The surface covered by this minibinder is mostly helical: a run of leucines, methionines and other nonpolar side chains, bordered by arginines and acidic residues. It belongs to a Crp/Fnr family transcriptional regulator from an Acidobacteriota bacterium. The binder, 63 residues long, lays two helices across it. All structures and outcomes here come from a predictive model rather than from measurement, and real binding may differ.

Target sequence: MDNKILRTVPLFDGMGQTALDEILRLTVRKSFSKETILVQENEMGETMYMILSGKVKVTNVGTDGKEVILSVLGPGDFFGEMALLDEEPRSATVVTLDQTEALLLRRKEFMNLLEQNREMLSNLLATLSQRLRHANSQIRSLALLDVLGRIAKLLLEIAEKEGRKLLDGSVVFRRPTHQEIASMVGTSRETVSRMIGELSRDGYLRISGKDIIIRDELNKAFP

Starting binder sequence: PSLKERLEEIIEELREELEEQEEELLEQLKGNEDKRELVREVFEQMFEELDEVAEEVGEIEPQ

Predicted complex (target, then binder):
Amino acid sequence: MDNKILRTVPLFDGMGQTALDEILRLTVRKSFSKETILVQENEMGETMYMILSGKVKVTNVGTDGKEVILSVLGPGDFFGEMALLDEEPRSATVVTLDQTEALLLRRKEFMNLLEQNREMLSNLLATLSQRLRHANSQIRSLALLDVLGRIAKLLLEIAEKEGRKLLDGSVVFRRPTHQEIASMVGTSRETVSRMIGELSRDGYLRISGKDIIIRDELNKAFP
Amino acid sequence: PSLKERLEEIIEELREELEEQEEELLEQLKGNEDKRELVREVFEQMFEELDEVAEEVGEIEPQ
């Protein structure tokens, strides 16, 4: 097999021909049909996969039985038993989306190659760092969405309890300070200020002096 | 568990995985101080980035 295909795999960037020839000898090329499970959640694995053609999905199945697709990998990508590489905190299942060809490399040989090749080590470290940054971005997004929802729910509760309904269906009530809101929902005052500003810009509420006016759309957006 | 608690668990699991990955790489690279230093530098940066996220999640009030 021509080792030019290995140059399409970013993990091998900058490696010399002799190293690529060795990698080719250590790998096994396999073809998989559509919807084949390559990695099962919670199984021990000794194989790293490098995609030559086709696509795979990386999924997690929750206790409710629903599948969440965490990412789609294609030619040049690799995956294996290293959980962080799949952006899954615990484990992930990897399934082909179409006919897929991959190079298989035993984990032990992979680790030996890292010892021998600084470029491969540097490429792996860059990949791990990038995957962590992506995971961190997803965590931040979930945290901010949860805070926004809790602020909206708090405002709706106050509106129901203390609010006065206006002719257009909006509700007016005395606004708690941003610090009071922050304490009630468990966040910083600065975060509350940003979230209130966002809700106002999007037309869900309006600040009028010490009063706040909540539009009915807020209740519909945060049920 | 609350979303805060779930995110804290995810962060803790990521930290444990990073620690295990660093330990495994350092052990494989025993005797190669140049590569070991590269591993330590990259993982230190990743731990710092994860600590920042942990601090942000920690500001969420539990239910």
């Amino acid at each position: 097999m021509d080792n030019k295909i290995l140059r399409t795999v970013p993990l091998f960037d900058g490696m010399g021909q002799t190293a690529l020839d060795e990698i080719l000898r250590l790998t096994v090329r396999k073809s998989f049909s559509k919807e084949t499970i390559l990695v099962q959640e919670n199984e021990m694995g000794e194989t790293m996969y490098m995609i030559l053609s086709g696509k795979v999905k990386v999924t997690n199945v929750g206790t409710d039985g629903k599948e969440v697709i965490l990412s789609v990998l294609g030619p040049g990508d690799f995956f294996g038993e290293m959980a962080l590489l799949d952006e899954e905190p615990r484990s992930a299942t990897v399934v082909t989306l179409d006919q897929t060809e991959a190079l298989l490399l035993r984990r032990k040989e992979f680790m030996n190659l890292l010892e021998q090749n600084r470029e491969m080590l540097s490429n792996l470290l860059a990949t791990l760092s990038q995957r962590l940054r992506h995971a961190n971005s997803q965590i931040r997004s979930l945290a901010l969405l949860d805070v926004l929802g809790r602020i909206a729910k708090l405002l709706l509760e106050i509106a129901e309890k203390e609010g006065r309904k206006l002719l257009d269906g909006s509700v007016v009530f005395r606004r708690p300070t941003h610090q009071e809101i922050a304490s009630m929902v468990g966040t910083s005052r600065e975060t509350v200020s940003r979230m209130i500003g966002e809700l106002s810009r999007d037309g869900y509420l309006r600040i009028s002096g010490k009063d706040i006016i909540i539009r009915d759309e807020l209740n519909k957006a945060f049920p | 568990p609350s979303l805060k608690e779930r995110l804290e668990e995810i962060i803790e699991e990521l930290r444990e995985e990073l620690e295990e990955q660093e330990e495994e790489l350092l052990e494989q690279l025993k005797g190669n101080e140049d590569k070991r230093e590269l591993v330590r530098e990259v993982f230190e940066q990743m731990f710092e980035e994860l600590d920042e996220v942990a601090e942000e999640v920690g500001e969420i009030e539990p239910q």

Each variant was made from the working design, the best one so far, and compared with it.

The first variant changed Leu25 to Asn in the binder's first helix, and computed binding went down sharply. The leucine had only grazed the target's Leu114, Leu121 and Leu125, yet with asparagine the binder could no longer be placed reliably. A likely reason is that a polar amide finds few hydrogen-bond partners among leucines. Leu25 may also have helped hold the binder's own helices together.

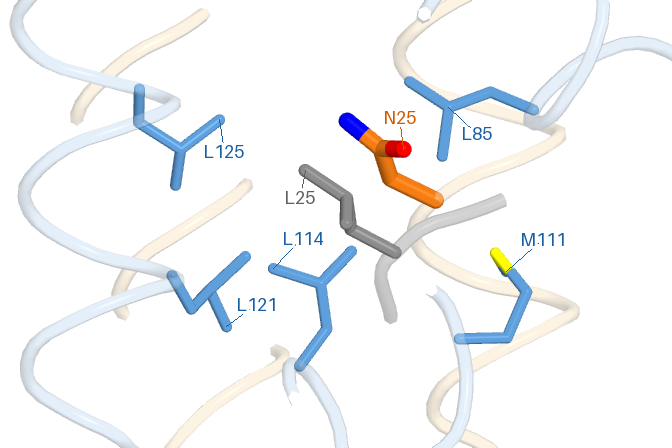
Binder Leu25 to Asn near target Leu114, Leu121 and Leu125, with the old side chain in gray, the new one in orange and target residues in blue. Dashes in these pictures mark polar contacts in a single prediction; a bond that most other predictions lack is treated as absent in the text.

Changing Glu49 to Lys, in the second helix, was strongly disfavored by the calculation. The glutamate had rested against the target's Arg133 and formed a salt bridge with it, whereas the lysine variant gave no trustworthy bound structure. Reversing the charge presumably turned an attraction into a repulsion, and Glu49 stayed.

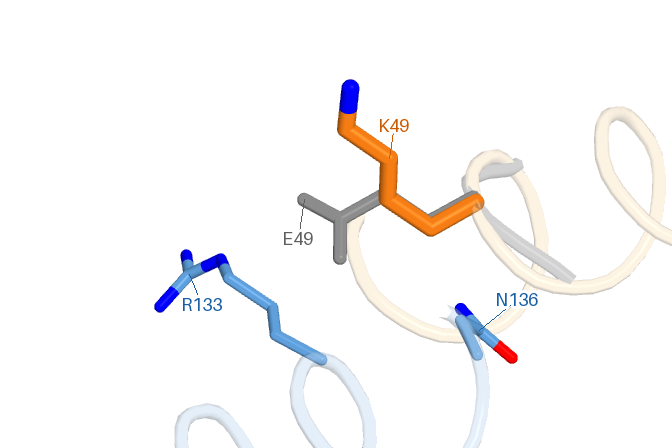
Binder Glu49 to Lys, with the variant overlaid on the earlier design's pose, beside target Arg133 and Asn136.

Met46 to Leu, one turn earlier on that helix, was predicted to be highly deleterious. Methionine had lain against the target's Leu128, Ser129 and Leu132, and without it the binder's position became uncertain. Both side chains are hydrophobic, so shape is the more plausible explanation: methionine is long and flexible, while the shorter, branched leucine may not fit the same space.

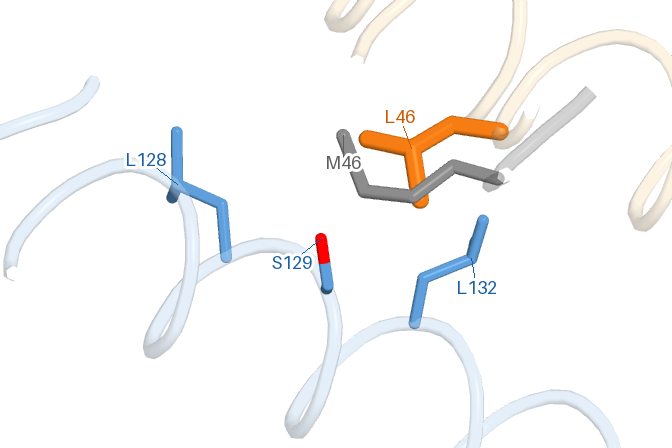
Binder Met46 to Leu with target Leu128, Ser129 and Leu132.

The next variant combined Gln28 to His in the first helix, Glu56 to Asp and Glu59 to Arg in the second, and Glu61 to Lys in the tail. Computed binding went down, and the set was dropped. His28 still touched the target's Met111 and gained a hydrogen bond to its backbone, but lost the one glutamine had made to Glu115. Asp56 kept the salt bridge to the target's Arg140 but, being shorter, no longer lay against it. Positions 59 and 61 had no lasting target contact before or after, while binder Ile10 gained one with Ile139. The losses at 28 and 56 could explain the decline, though no substitution can be singled out.

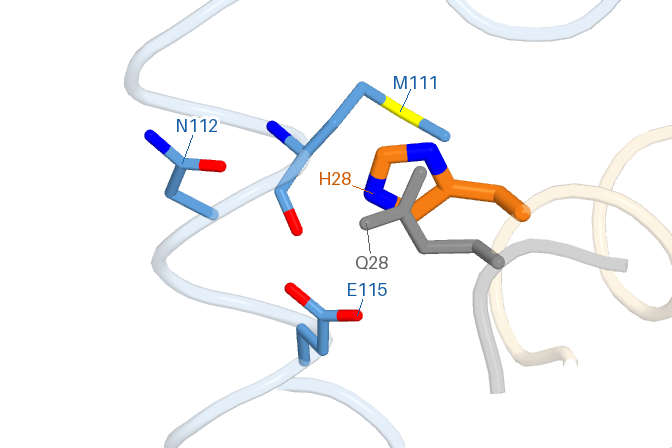
Binder Gln28 to His with target Met111, Asn112 and Glu115.

With Glu52 to Lys, in the second helix, computed binding fell steeply. The glutamate had made only glancing contact with the target's Arg140, and the variant had no dependable docked arrangement. So slight a contact does not explain so large an effect. Charge acts over a distance, however, and a lysine may be unwelcome facing a target helix that carries Arg133 and Arg140.

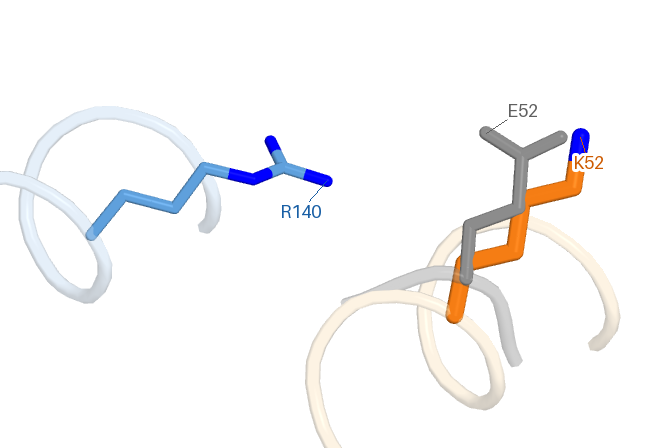
Binder Glu52 to Lys beside target Arg140.

In the binder's tail, Ile60 to Arg was disfavored by the calculation. Arginine preserved the isoleucine's contact with the target's Ala143 and added a hydrogen bond to that residue's backbone, while binder Leu25 picked up a contact with Met82. These gains do not account for the result. One possibility is that a positive charge is poorly suited to the neighborhood of the target's Arg150. The starting sequence remained the working design.

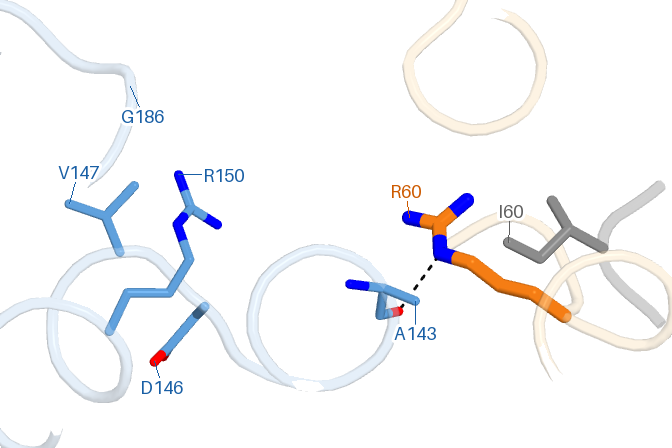
Binder Ile60 to Arg with target Ala143, Asp146, Val147 and Arg150.

Leu3 to Ile, near the start of the first helix, was predicted to be beneficial. Leucine had just brushed the target's Leu142, whereas isoleucine settled against Asp146. The two side chains are the same size but branch at different carbons, so the gain may reflect a better local fit. Ile3 was carried forward.

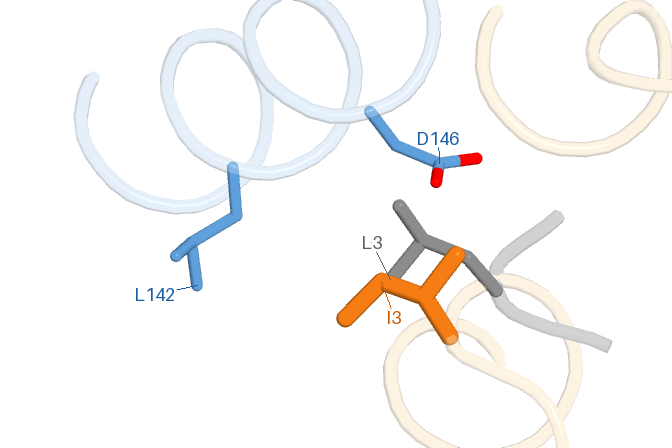
Binder Leu3 to Ile with target Leu142 and Asp146.

Leu50 to His followed, in the second helix, and computed binding went up. The leucine had scarcely reached the target's Leu132 and Asn136. Histidine pressed against the former and hydrogen-bonded to the latter, suggesting that a flat ring with polar nitrogens suits this boundary between nonpolar and polar surface. Elsewhere, binder Val53 gained contact with Arg140 and binder Ile60 with Val147. The binder's Glu20 was no longer close to the like-charged Asp86 and Glu88, and its Glu24 lost contact with Leu85. His50 joined the working design.

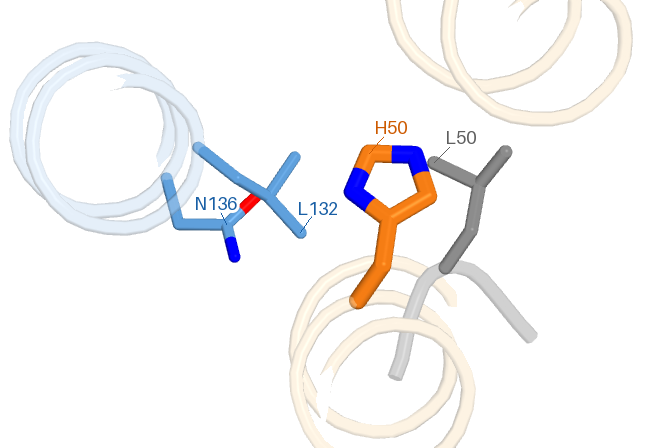
Binder Leu50 to His with target Leu132 and Asn136.

The tail substitution Glu61 to Pro was predicted to be neutral. In the working design, Glu61 now lay against the target's Gly186 and made backbone-mediated hydrogen bonds with Gly186 and Arg150. Proline held no consistent contact at all, which suggests that these interactions near the chain's end contributed little. The variant was not adopted.

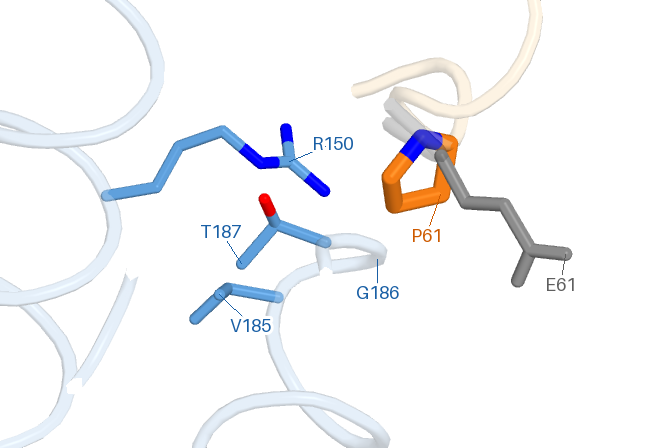
Binder Glu61 to Pro with target Arg150, Val185, Gly186 and Thr187.

Changing Glu20 to Arg, in the first helix, left computed binding about where it was. The glutamate had no persistent target contact in this design, and arginine only skimmed the target's Glu88. A positive charge near an acidic patch looks attractive, but a loose, water-exposed pairing often earns little. Glu20 was retained.

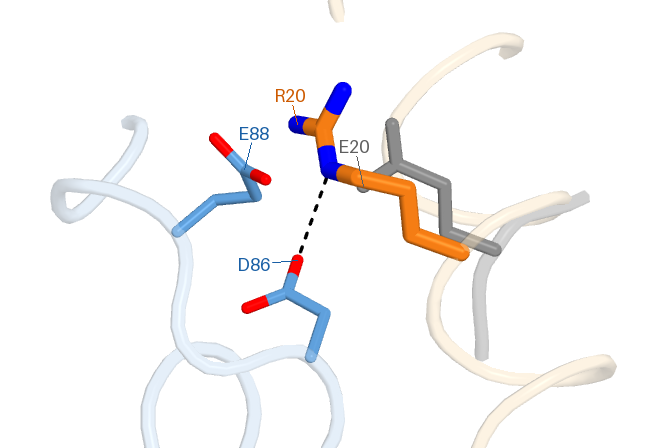
Binder Glu20 to Arg near target Asp86 and Glu88.

Back in the tail, Ile60 to Leu was neither favored nor disfavored by the calculation. Isoleucine had touched the target's Ala143 and Val147, and leucine kept only Ala143. The Val147 contact therefore seemed dispensable, but the working design stayed as it was.

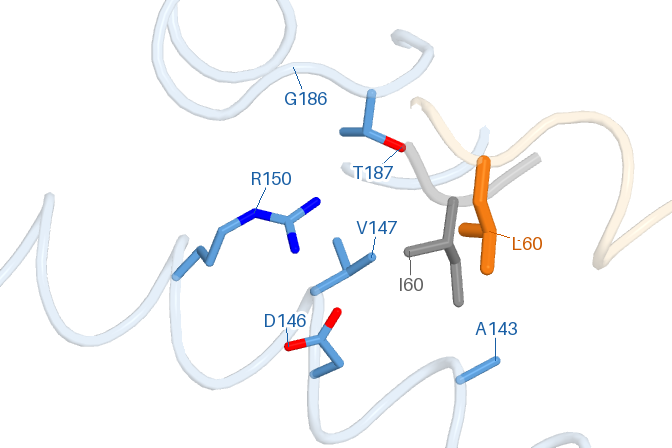
Binder Ile60 to Leu with target Ala143, Val147 and their neighbors.

Asn32 to Gln, in the loop joining the binder's helices, made no appreciable difference to computed binding. The longer amide turned a marginal contact with the target's Glu115 into a hydrogen bond. At an exposed edge, such a bond may do little more than replace one to water. It was not carried forward.

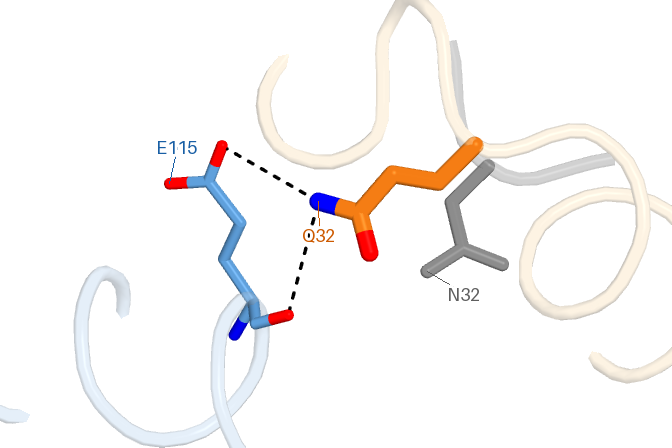
Binder Asn32 to Gln beside target Glu115.

Another variant brought together Glu17 to Met, Gln21 to Met and Glu24 to Thr, on successive turns of the first helix, with Glu61 to Pro in the tail. The calculation favored it, and it became the working design. Glu17 had lain against the target's Ala83, Pro89 and Arg90, whereas Met17 met Met82. Gln21 had contacted Met82 and Leu84 and hydrogen-bonded to the Met82 backbone. Met21 gave up that bond and nestled among the target's Met82, Leu85 and Leu128.

At position 24, a salt bridge with the target's Arg107 and a contact with Met111 gave way to threonine resting on Leu85 and hydrogen-bonding to its backbone. Binder Leu25 also reached Leu85, although binder Glu20 came close to the like-charged Glu88 again. Pro61 shed the tail's contacts with Arg150 and Gly186, as before. Since that substitution had been neutral alone, the gain probably came from better nonpolar packing along the first helix, but those three substitutions were never separated.

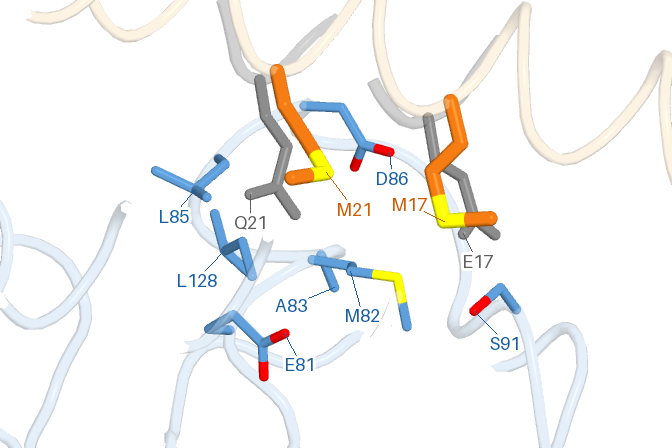
Binder Gln21 to Met and Glu17 to Met with target residues including Met82, Ala83, Leu85 and Leu128.

Ile60 to Leu was then tried on this new background and was predicted to be neutral. This time both side chains contacted just the target's Ala143, so either branched hydrophobic residue appeared adequate. Isoleucine stayed.

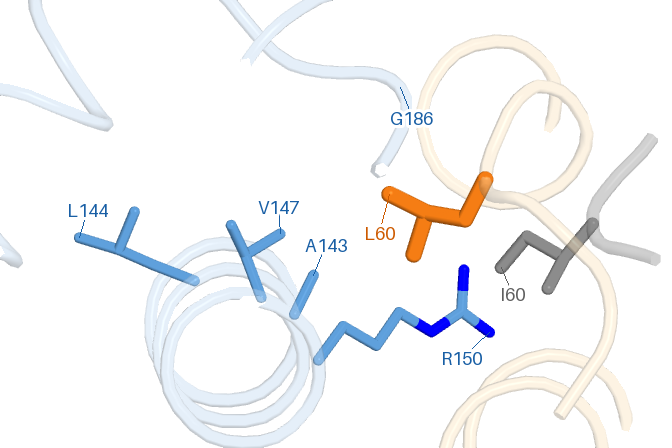
Binder Ile60 to Leu with target Ala143, Leu144, Val147 and Arg150.

The loop substitution Asn32 to Gln also came up again, and computed binding held level. Here glutamine formed no hydrogen bond and, like asparagine, merely grazed the target's Glu115. A similar outcome with and without that bond suggests it mattered little, and Asn32 was kept.

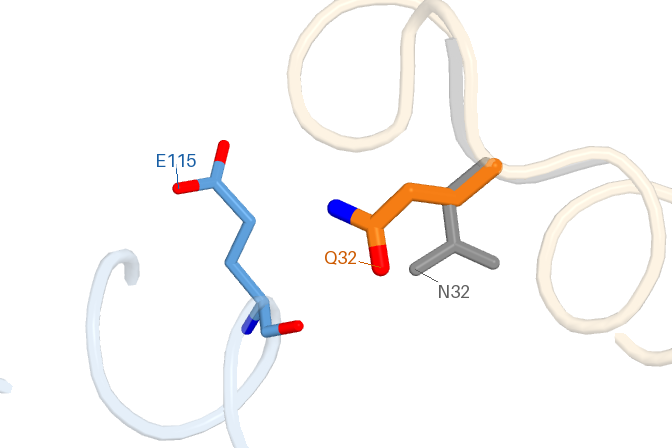
Binder Asn32 to Gln with target Glu115.

A variant combining Asn32 to His in the loop with Lys35 to Tyr, Val53 to Leu and Glu56 to Gln in the second helix was predicted to be neutral overall. His32 leaned on the target's Glu115 and hydrogen-bonded to it. Tyr35 kept the lysine's contacts with Glu115, Arg118 and Leu121, added Asn117, and bonded to the backbone of Arg118 instead of Glu115. Leu53 touched Asn136, Ile139 and Arg140, just as valine had. Gln56 replaced the salt bridge to Arg140 with a hydrogen bond, and binder Leu29 gained contact with Leu121. Gains and losses may have canceled, or each may have been small. None was adopted.

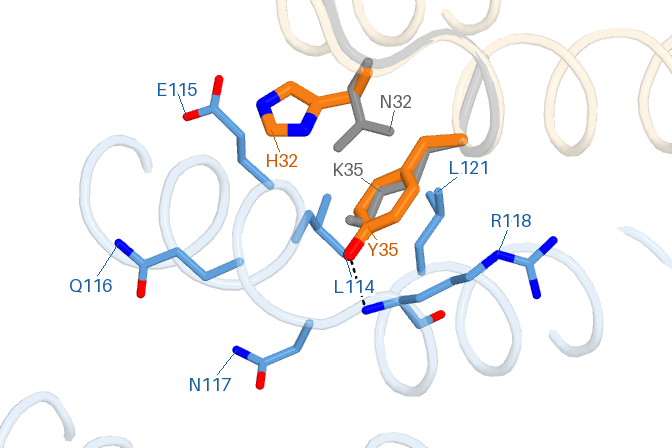
Binder Lys35 to Tyr and Asn32 to His with target Glu115, Asn117, Arg118 and Leu121.

The best design overall carried Leu3 to Ile, Glu17 to Met, Gln21 to Met, Glu24 to Thr, Leu50 to His and Glu61 to Pro. The calculation strongly favored it over the start and predicted its interface with confidence.

Final binder sequence: PSIKERLEEIIEELREMLEEMEETLLEQLKGNEDKRELVREVFEQMFEEHDEVAEEVGEIPPQ

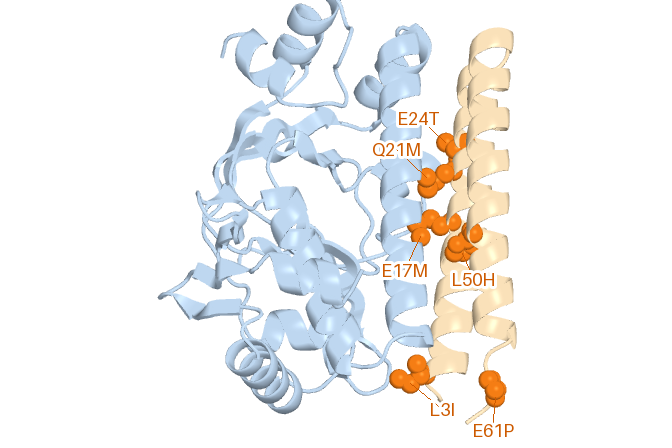
The final complex, with the target in pale blue, the binder in pale orange and side chains that differ from the start as orange spheres.

For this target, the predictions favor a long nonpolar binding face. Binder Leu7, Ile11 and Leu18 covered the target helix from Leu132 to Ala143, while Leu38, Val39, Val42 and Phe43 gathered around its Leu121 and Leu125, though none of these binder positions was varied. Among those that were, the predictions favor leucine at 25, flexible methionine at 46, isoleucine at 3, and a histidine at 50 that can both pack and hydrogen-bond. Methionines at 17 and 21 with threonine at 24 are favored as a group against the target's Met82 and Leu85, and either isoleucine or leucine serves at 60.

The predictions also favor keeping glutamates at 49 and 52, facing the target's Arg133 and Arg140. They argue against lysine at either position, arginine at 60, asparagine at 25 and even the conservative leucine at 46. Extra hydrogen bonds from the connecting loop or the tail brought no computed advantage, so fit along the helices and charge complementary to those arginines appear to matter more.